The target is a rhodanese domain-containing protein from Desulfovibrio, possibly a single domain of it.

Target sequence: MFLVDVRDAADYEAGHIPGAICYPLPMTIQARLFKRWWLRKLLCSDVCSGVVFYSGGPRCMRSDSAARAAVISGFPDVYNYAGGLEDWMSRGLGVETGPCCEPEAFV

Starting nanobody, numbered sequentially along the chain: QVQLQESGGGSVQAGGSLRLSCVASGSLSKNSIMDWYRQAPGKQRELVAGITSAGRTTYGDFVKGRFTISRDNAKNTVYLQMDSLKPEDTAVYYCAARIFRRDGDIDYYWGHGTQVTVSS

Folding the sequences together gives this model.
Amino acid sequence: MFLVDVRDAADYEAGHIPGAICYPLPMTIQARLFKRWWLRKLLCSDVCSGVVFYSGGPRCMRSDSAARAAVISGFPDVYNYAGGLEDWMSRGLGVETGPCCEPEAFV
Amino acid sequence: QVQLQESGGGSVQAGGSLRLSCVASGSLSKNSIMDWYRQAPGKQRELVAGITSAGRTTYGDFVKGRFTISRDNAKNTVYLQMDSLKPEDTAVYYCAARIFRRDGDIDYYWGHGTQVTVSS
């Protein structure tokens, strides 16, 4: 399973859910039109382990958009953590900090 | 519903090693993440390590290569190997499970904790 933070890199670096991968989803017109192709290059063949997308909170549509694109691309185990970082922190859970790096190869 | 039961805590001299175990009773999905947290007296609970069902790991910055998390999915068990222990590692260690649901919510389960005490 892969937990994916779709917020901007700066937000990820300031605090993210422990174990989350940094993969910002820009909201440009080009990104909105080619989201399926772009997300497909990031998502590896290990789809049976599941993918969870999240963003800052329930009012941010980035994670829903990413999850819908992944489902349309044919991945069977796609989750959207709609409450995102806001819900995570409201439960008194800690965050991890660190640089936004490209995802490493998935095994 | 998931119940978590830690074991392997105890007292050890600085520089020593301990291995914690956490057994999950009930059904863990293949899309779960298992964590170890710790809480020292007067401090906030902090992440020690996490592991996905696929074996992807993360560690708290203070670990610095001294601890290793591992997981046996067949036994519903997660382990924390703690080497080169320091008095600062003295805390109650908690097992936790994160289970992401298809409706967009998360279930988070906690064990009862096991005491680790490191003497100088």

All structures and effects described here are computed, with each outcome resting on how a predicted interface scores and none on a measurement.

## Mutant 1: Leu28Ile/Ser32Asn/Ala54Ser/Arg102Lys

Four changes span the binder's three CDR loops. In the starting design, which is the initial reference, Leu28 has no lasting contact with the target, Ser32 grazes target Met1, and Ala54 grazes Met1 and Ser49. Arg102 forms a salt bridge with target Asp77 and lies against Tyr79.

The mutant comes out ahead in the prediction and becomes the reference. Ile28 and Asn32 remain peripheral, but Ser54 rests on target Met1 and hydrogen-bonds to its backbone. Lys102 keeps the arginine's contacts and adds a hydrogen bond to the backbone of target Val78. The new bonds are a plausible source of the gain, although no single change can be credited.

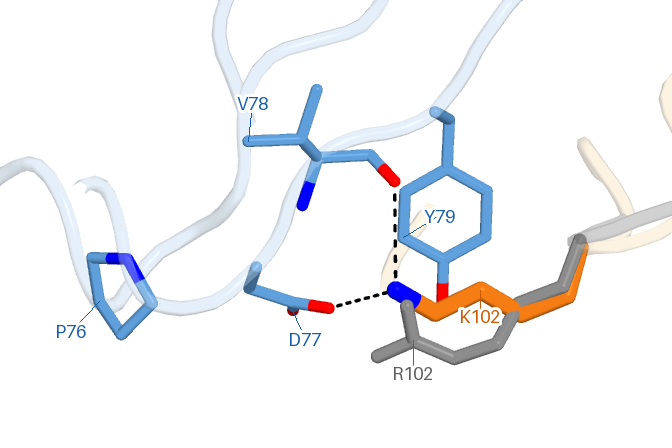
Arg102Lys beside target Asp77, Val78 and Tyr79, with the old side chain in gray, the new one in orange and the target's residues in blue. Each close-up shows one of several predicted models, with close polar atoms joined by dashes; the text goes by what most predictions agree on, which may be fewer bonds.

## Mutant 2: Thr58Ser

Thr58, in the binder's CDR2, touches target Pro18 and Glu96 and hydrogen-bonds to the backbone of Gly19. Serine keeps its hydroxyl but lacks its methyl group.

The prediction is essentially unchanged, and the reference keeps threonine. Ser58 retains only the contact with Pro18, which suggests that the other interactions contribute little.

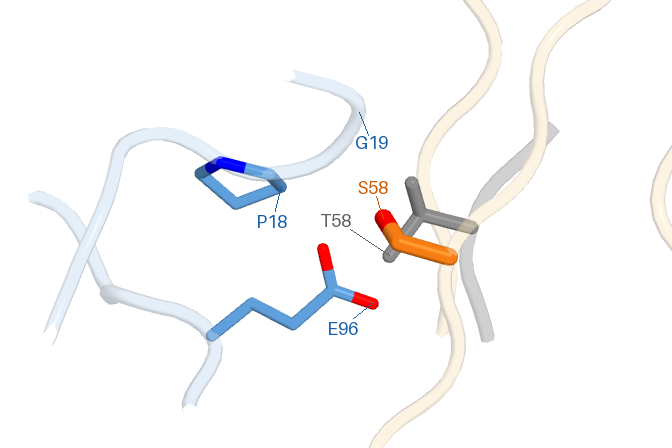
Thr58Ser with target Pro18, Gly19 and Glu96.

## Mutant 3: Tyr108Ile

Tyr108, in the binder's CDR3, lays its ring against target Trp88, Arg91 and Leu93.

Isoleucine is far superior by the score, and this mutant becomes the reference. Yet Ile108 only brushes the same residues, so the contacts do not explain the gain. One possibility is that a compact nonpolar side chain suits the edge of this largely hydrophobic patch, where a bulky ring hinders the seating of the loop.

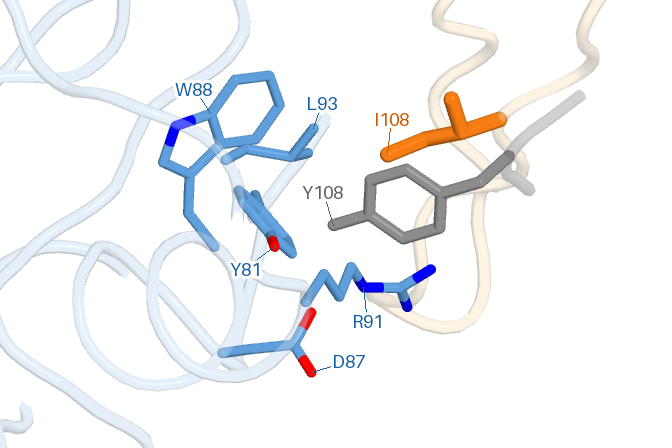
Tyr108Ile among target Trp88, Arg91 and Leu93.

## Mutant 4: Ile108Asn

The binder's Ile108, in light contact with target Trp88, Arg91 and Leu93, gives way to a polar residue of similar size.

The change is expected to reduce affinity sharply, and isoleucine stays. Asn108 skims only Arg91 and Leu93. Contacts also rearrange at a distance, with binder Ile33 and Thr52 both leaving target Met1. Being smaller than tyrosine is evidently not enough: an amide is costly to strip of water, and this position probably needs nonpolar character.

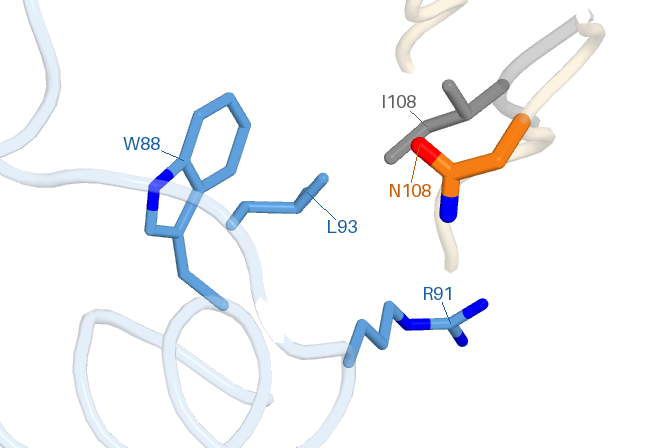
Ile108Asn near target Trp88, Arg91 and Leu93.

## Mutant 5: Asn31Trp/Thr52Leu/Thr58Leu/Arg101Tyr

In the reference, binder Asn31 touches target Met1 and Tyr79 and hydrogen-bonds to Asp77. Thr52 also touches Met1, while Arg101 grazes Tyr79. Thr58 now lies against target Pro18, Gly19 and Glu96, with a hydrogen bond to the last.

The combination is computed to be about neutral and is not retained. Trp31 preserves the asparagine's contacts and extends to target Ser49 and Gly50. Leu52 and Tyr101 behave like their predecessors, whereas Leu58 keeps only Pro18, and binder Ser54 loses its hydrogen bond to Met1. Gains and losses may cancel, but the individual effects cannot be separated.

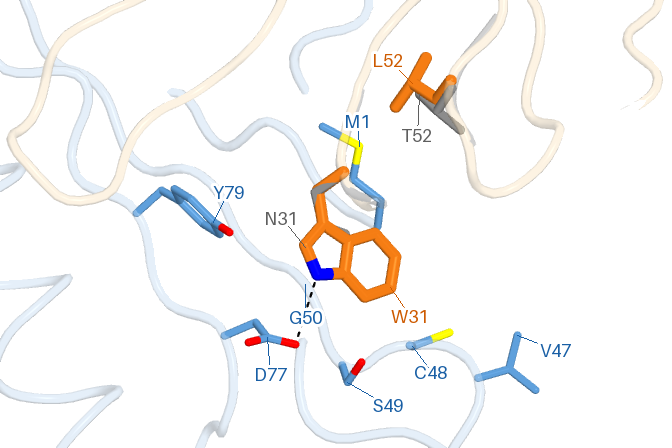
Asn31Trp and Thr52Leu with target Met1, Ser49, Gly50, Asp77 and Tyr79.

## Mutant 6: Ile108Leu

This change moves the branch point of binder Ile108, the side chain that brushes target Trp88, Arg91 and Leu93.

By the score the two isomers are equivalent, so the reference stands. Leu108 settles against Arg91. Taken with the tyrosine and asparagine results, this suggests that the site favors a medium-sized aliphatic group and cares little about its exact shape.

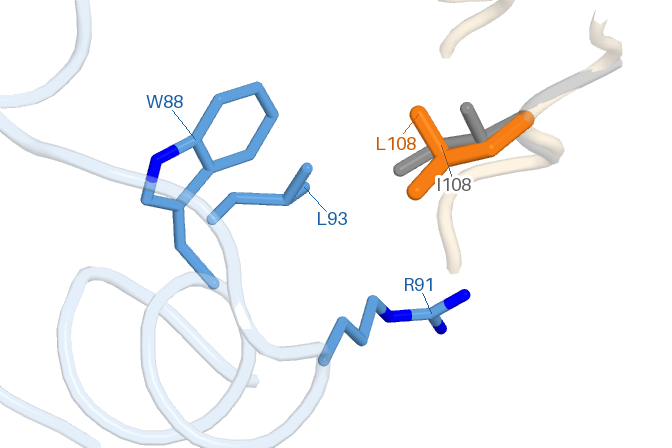
Ile108Leu next to target Trp88, Arg91 and Leu93.

## Mutant 7: Phe100Met

Phe100, in the binder's CDR3, sits in a hydrophobic cluster formed by target Met1, Leu3, Val52, Tyr79 and Tyr81.

Methionine falls far behind in the prediction and is discarded. The mutant cannot be placed on the target with confidence, so its contacts are unknown. Methionine is hydrophobic too, but a flexible chain probably cannot replace a flat, rigid ring that fits between aliphatic and aromatic neighbors.

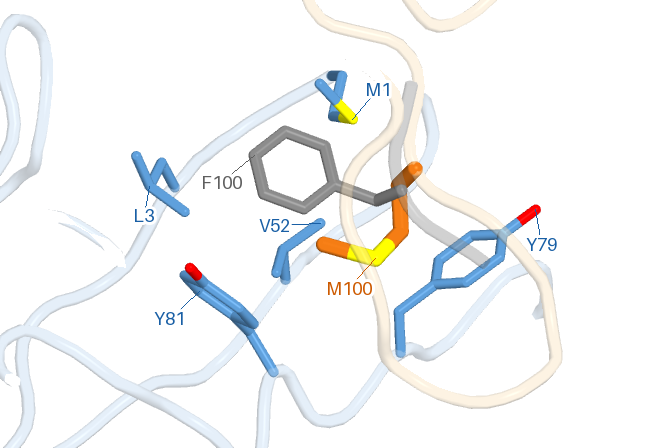
Phe100Met with target Met1, Leu3, Val52, Tyr79 and Tyr81.

## Mutant 8: Arg56Ile/Thr58Glu/Phe100Tyr/Asp105Ile

Binder Arg56 lies against target Phe2 and Ile21, Thr58 hydrogen-bonds to target Glu96, and Phe100 occupies the hydrophobic cluster. Asp105 forms a salt bridge with target Arg91, while also sitting close to the like charge of Asp87.

Together the changes are computed to be strongly unfavorable, and none is kept. Again no reliable binding geometry emerges. Glu58 could repel Glu96, Tyr100 would bring a hydroxyl into a largely nonpolar site, and Ile105 cannot pair with Arg91. Any of these, or the loss of Arg56, could contribute.

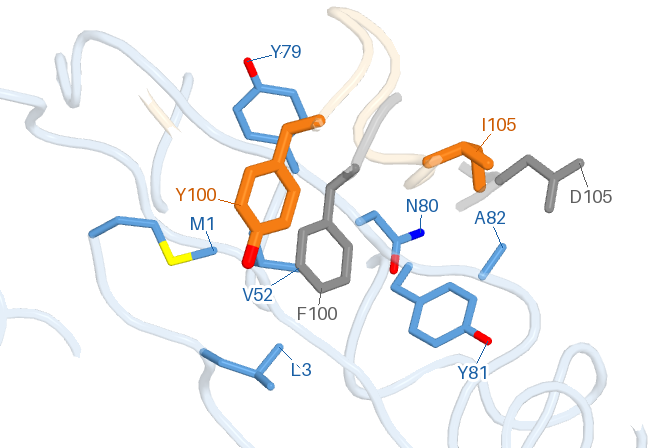
Phe100Tyr and Asp105Ile, laid onto the reference's pose, with target Leu3, Val52, Tyr79, Tyr81 and Ala82.

## Mutant 9: Tyr59Thr

Tyr59, at the end of the binder's CDR2, makes only glancing contact with target Glu96.

The score shows no appreciable difference, and tyrosine remains. Thr59 is just as marginal to the interface, so the ring seems to play little part in recognition.

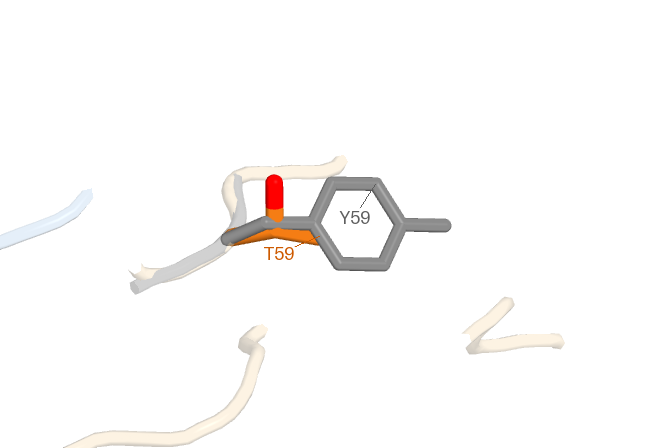
Tyr59Thr, with no target residue near enough to be drawn.

## Mutant 10: Ser54Arg

The small hydroxyl side chain of binder Ser54, which hydrogen-bonds to the backbone of target Met1, is replaced by a long, charged one.

This mutant is inferior by the score, and serine is retained. Arg54 reaches target Asp46 to form a salt bridge and touches Ser49, but the bond to Met1 is gone. An exposed ion pair on a flexible side chain is probably worth less here than a short hydrogen bond that holds the loop close.

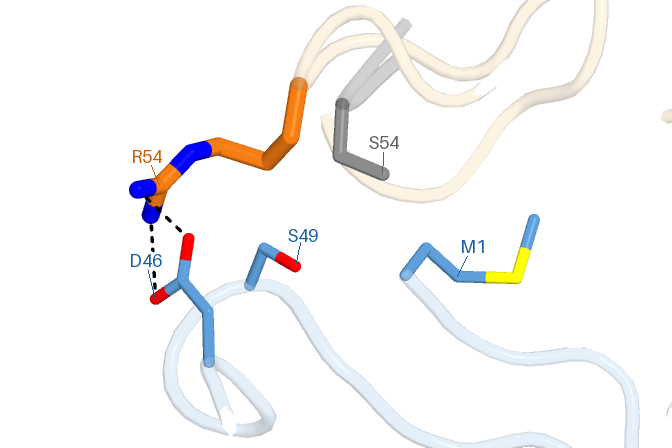
Ser54Arg with target Met1, Asp46 and Ser49.

## Mutant 11: Ser54Leu/Arg56Ser/Thr58Ser/Phe100Ile

Three changes fall in CDR2, where binder Ser54 bonds to target Met1, Arg56 touches Phe2 and Ile21, and Thr58 meets Pro18, Gly19 and Glu96. The fourth replaces Phe100 in the hydrophobic cluster.

A large loss of affinity is expected, and the reference is unchanged. The three new CDR2 residues make faint contact at best. Ile100 still touches target Met1, Val52 and Tyr79 but misses Leu3 and Tyr81, and binder Asn31 and Lys102 both leave Tyr79. Thr58Ser was neutral alone, so suspicion falls on the other three changes, with an underfilled cluster as one likely cause.

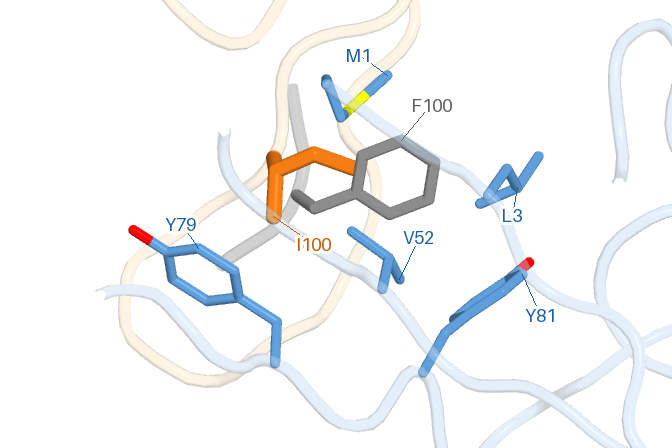
Phe100Ile with target Met1, Leu3, Val52, Tyr79 and Tyr81.

## Mutant 12: Asn31Phe

Asn31, in the binder's CDR1, touches target Met1 and Tyr79 and hydrogen-bonds to Asp77.

Phenylalanine is computed to be favorable, and the mutant becomes the reference. The ring forfeits the hydrogen bond but covers target Gly50, Val52, Asp77 and Tyr79. Its neighbor, binder Lys30, gains packing against Asp77 and a hydrogen bond to the backbone of target Cys48. Burying this surface probably outweighs the lost polar bond. Tryptophan also spread over the region in mutant 5, where the accompanying changes obscured its effect.

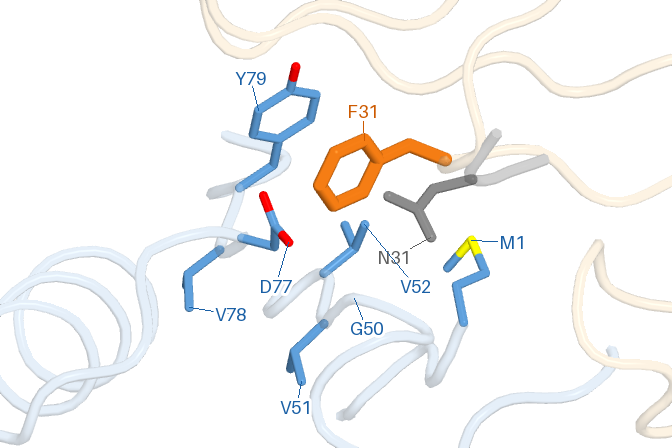
Asn31Phe against target Gly50, Val52, Asp77 and Tyr79.

## Mutant 13: Lys30Pro

Binder Lys30 lies along target Asp77, forms a salt bridge with it and hydrogen-bonds to the backbone of Cys48.

With proline the design comes out far behind in the prediction, so lysine stays. Pro30 makes no persistent contact with the target. The loss of the charged anchor is a likely cause, although proline also restricts the backbone and may distort CDR1.

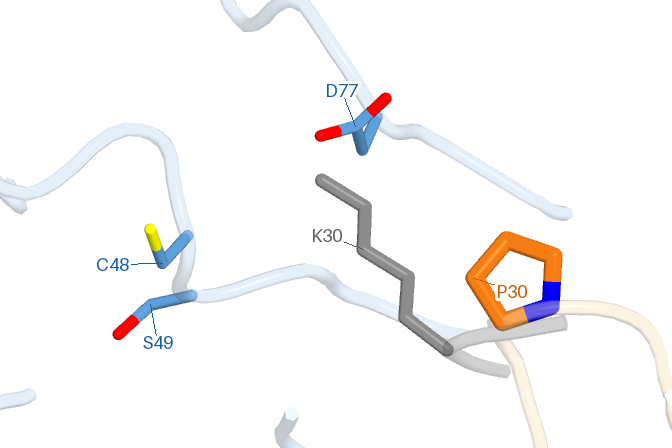
Lys30Pro near target Cys48, Ser49 and Asp77.

## Mutant 14: Ser53Ala

This change removes the hydroxyl from binder Ser53, a CDR2 residue that just grazes target Met1.

The result is computed to be unfavorable and is not carried forward. Ala53 has no stable contact with the target, but so small a difference hardly accounts for the loss. The hydroxyl may help to shape the loop that presents Ser54.

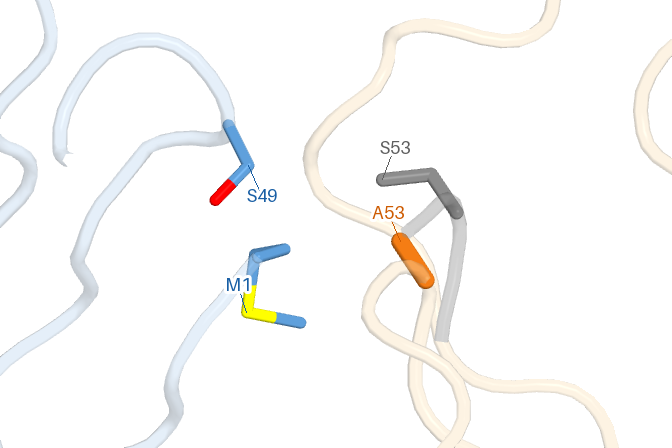
Ser53Ala near target Met1 and Ser49.

## Mutant 15: Arg56Phe

In the current reference, binder Arg56 has only slight contact with target Ile21.

Phenylalanine proves far inferior by the score, and arginine remains. Phe56 does pack against target Phe2 and Ile21. Elsewhere, however, binder Ile33 loses target Leu3, Thr58 loses Gly19, and Arg98 loses its hydrogen bond to the backbone of Pro18. The ring appears to win its local contacts at the expense of the wider fit.

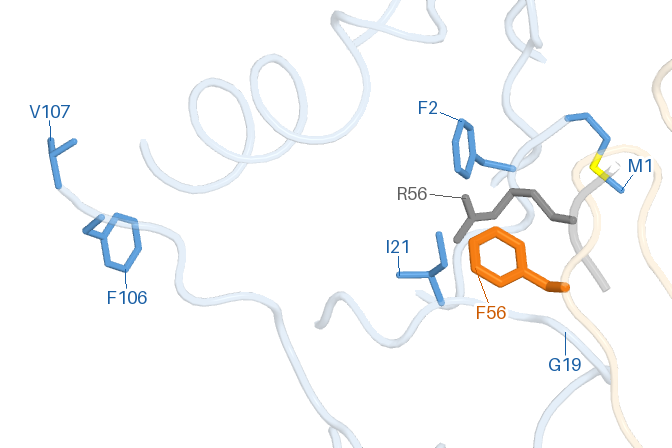
Arg56Phe with target Met1, Phe2, Gly19 and Ile21.

## Mutant 16: Phe31Val/Thr58Gly/Arg98Ser/Phe100Tyr

Binder Phe31 covers the patch around target Val52 and Tyr79, and Phe100 touches Met1, Leu3, Val52 and Tyr81. Thr58 meets target Gly19 and bonds to Glu96, while Arg98 bonds to the backbone of Pro18 and lies against Trp88.

The prediction puts this mutant well behind the reference, and it is dropped. The binder shifts on the target: Val31 disengages, Gly58 and Ser98 keep only faint contacts, and Lys30 loses both Cys48 and Asp77. Tyr100 stays in the cluster but leaves Met1. Several supports seem to fail together, and the loss cannot be assigned to any one change.

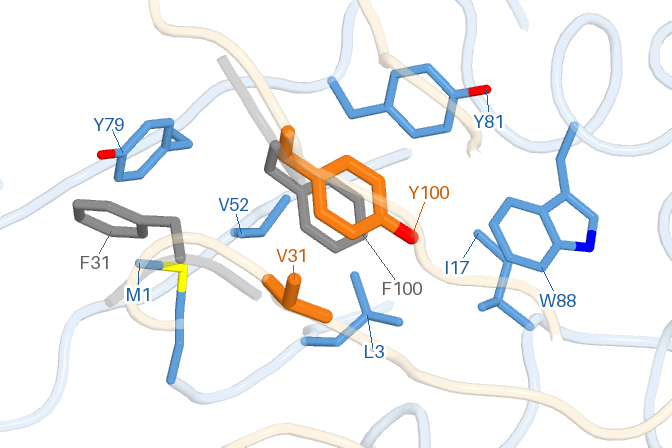
Phe100Tyr and Phe31Val with target Met1, Leu3, Val52, Tyr79 and Tyr81.

## The resulting design

The best design is mutant 12, which carries Leu28Ile/Asn31Phe/Ser32Asn/Ala54Ser/Arg102Lys/Tyr108Ile. It comes out far ahead of the starting nanobody in the prediction, and its interface is modelled with confidence.

Final sequence: QVQLQESGGGSVQAGGSLRLSCVASGSISKFNIMDWYRQAPGKQRELVAGITSSGRTTYGDFVKGRFTISRDNAKNTVYLQMDSLKPEDTAVYYCAARIFRKDGDIDIYWGHGTQVTVSS

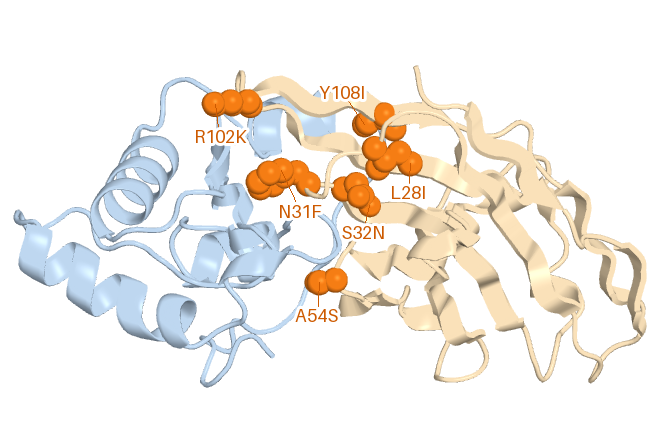
The final complex, with the target in pale blue, the binder in pale orange and the side chains that differ from the start as orange spheres.

## What the target favors

The predictions favor two aromatic rings on the target's hydrophobic face: binder Phe100 among Met1, Leu3, Val52 and Tyr81, and Phe31 over Gly50, Val52 and Tyr79. Every mutant that replaces Phe100 fares much worse, though only methionine is tested alone. Beside target Trp88, Arg91 and Leu93, binder position 108 does best with isoleucine or leucine, and much less well with tyrosine or asparagine.

Around this core, the predictions favor lysine at binder position 30, paired with target Asp77, and serines at 53 and 54, the latter bonded to the backbone of target Met1. Binder Arg98 and Asp105 also make polar contacts, with target Pro18 and Arg91 respectively, but neither is tested alone. Binder position 58 tolerates serine, and 59 tolerates threonine.

The changes to avoid include proline at binder position 30, alanine at 53, arginine at 54 and phenylalanine at 56. The last two show that a new salt bridge or hydrophobic contact can accompany a predicted loss when it displaces interactions already in place.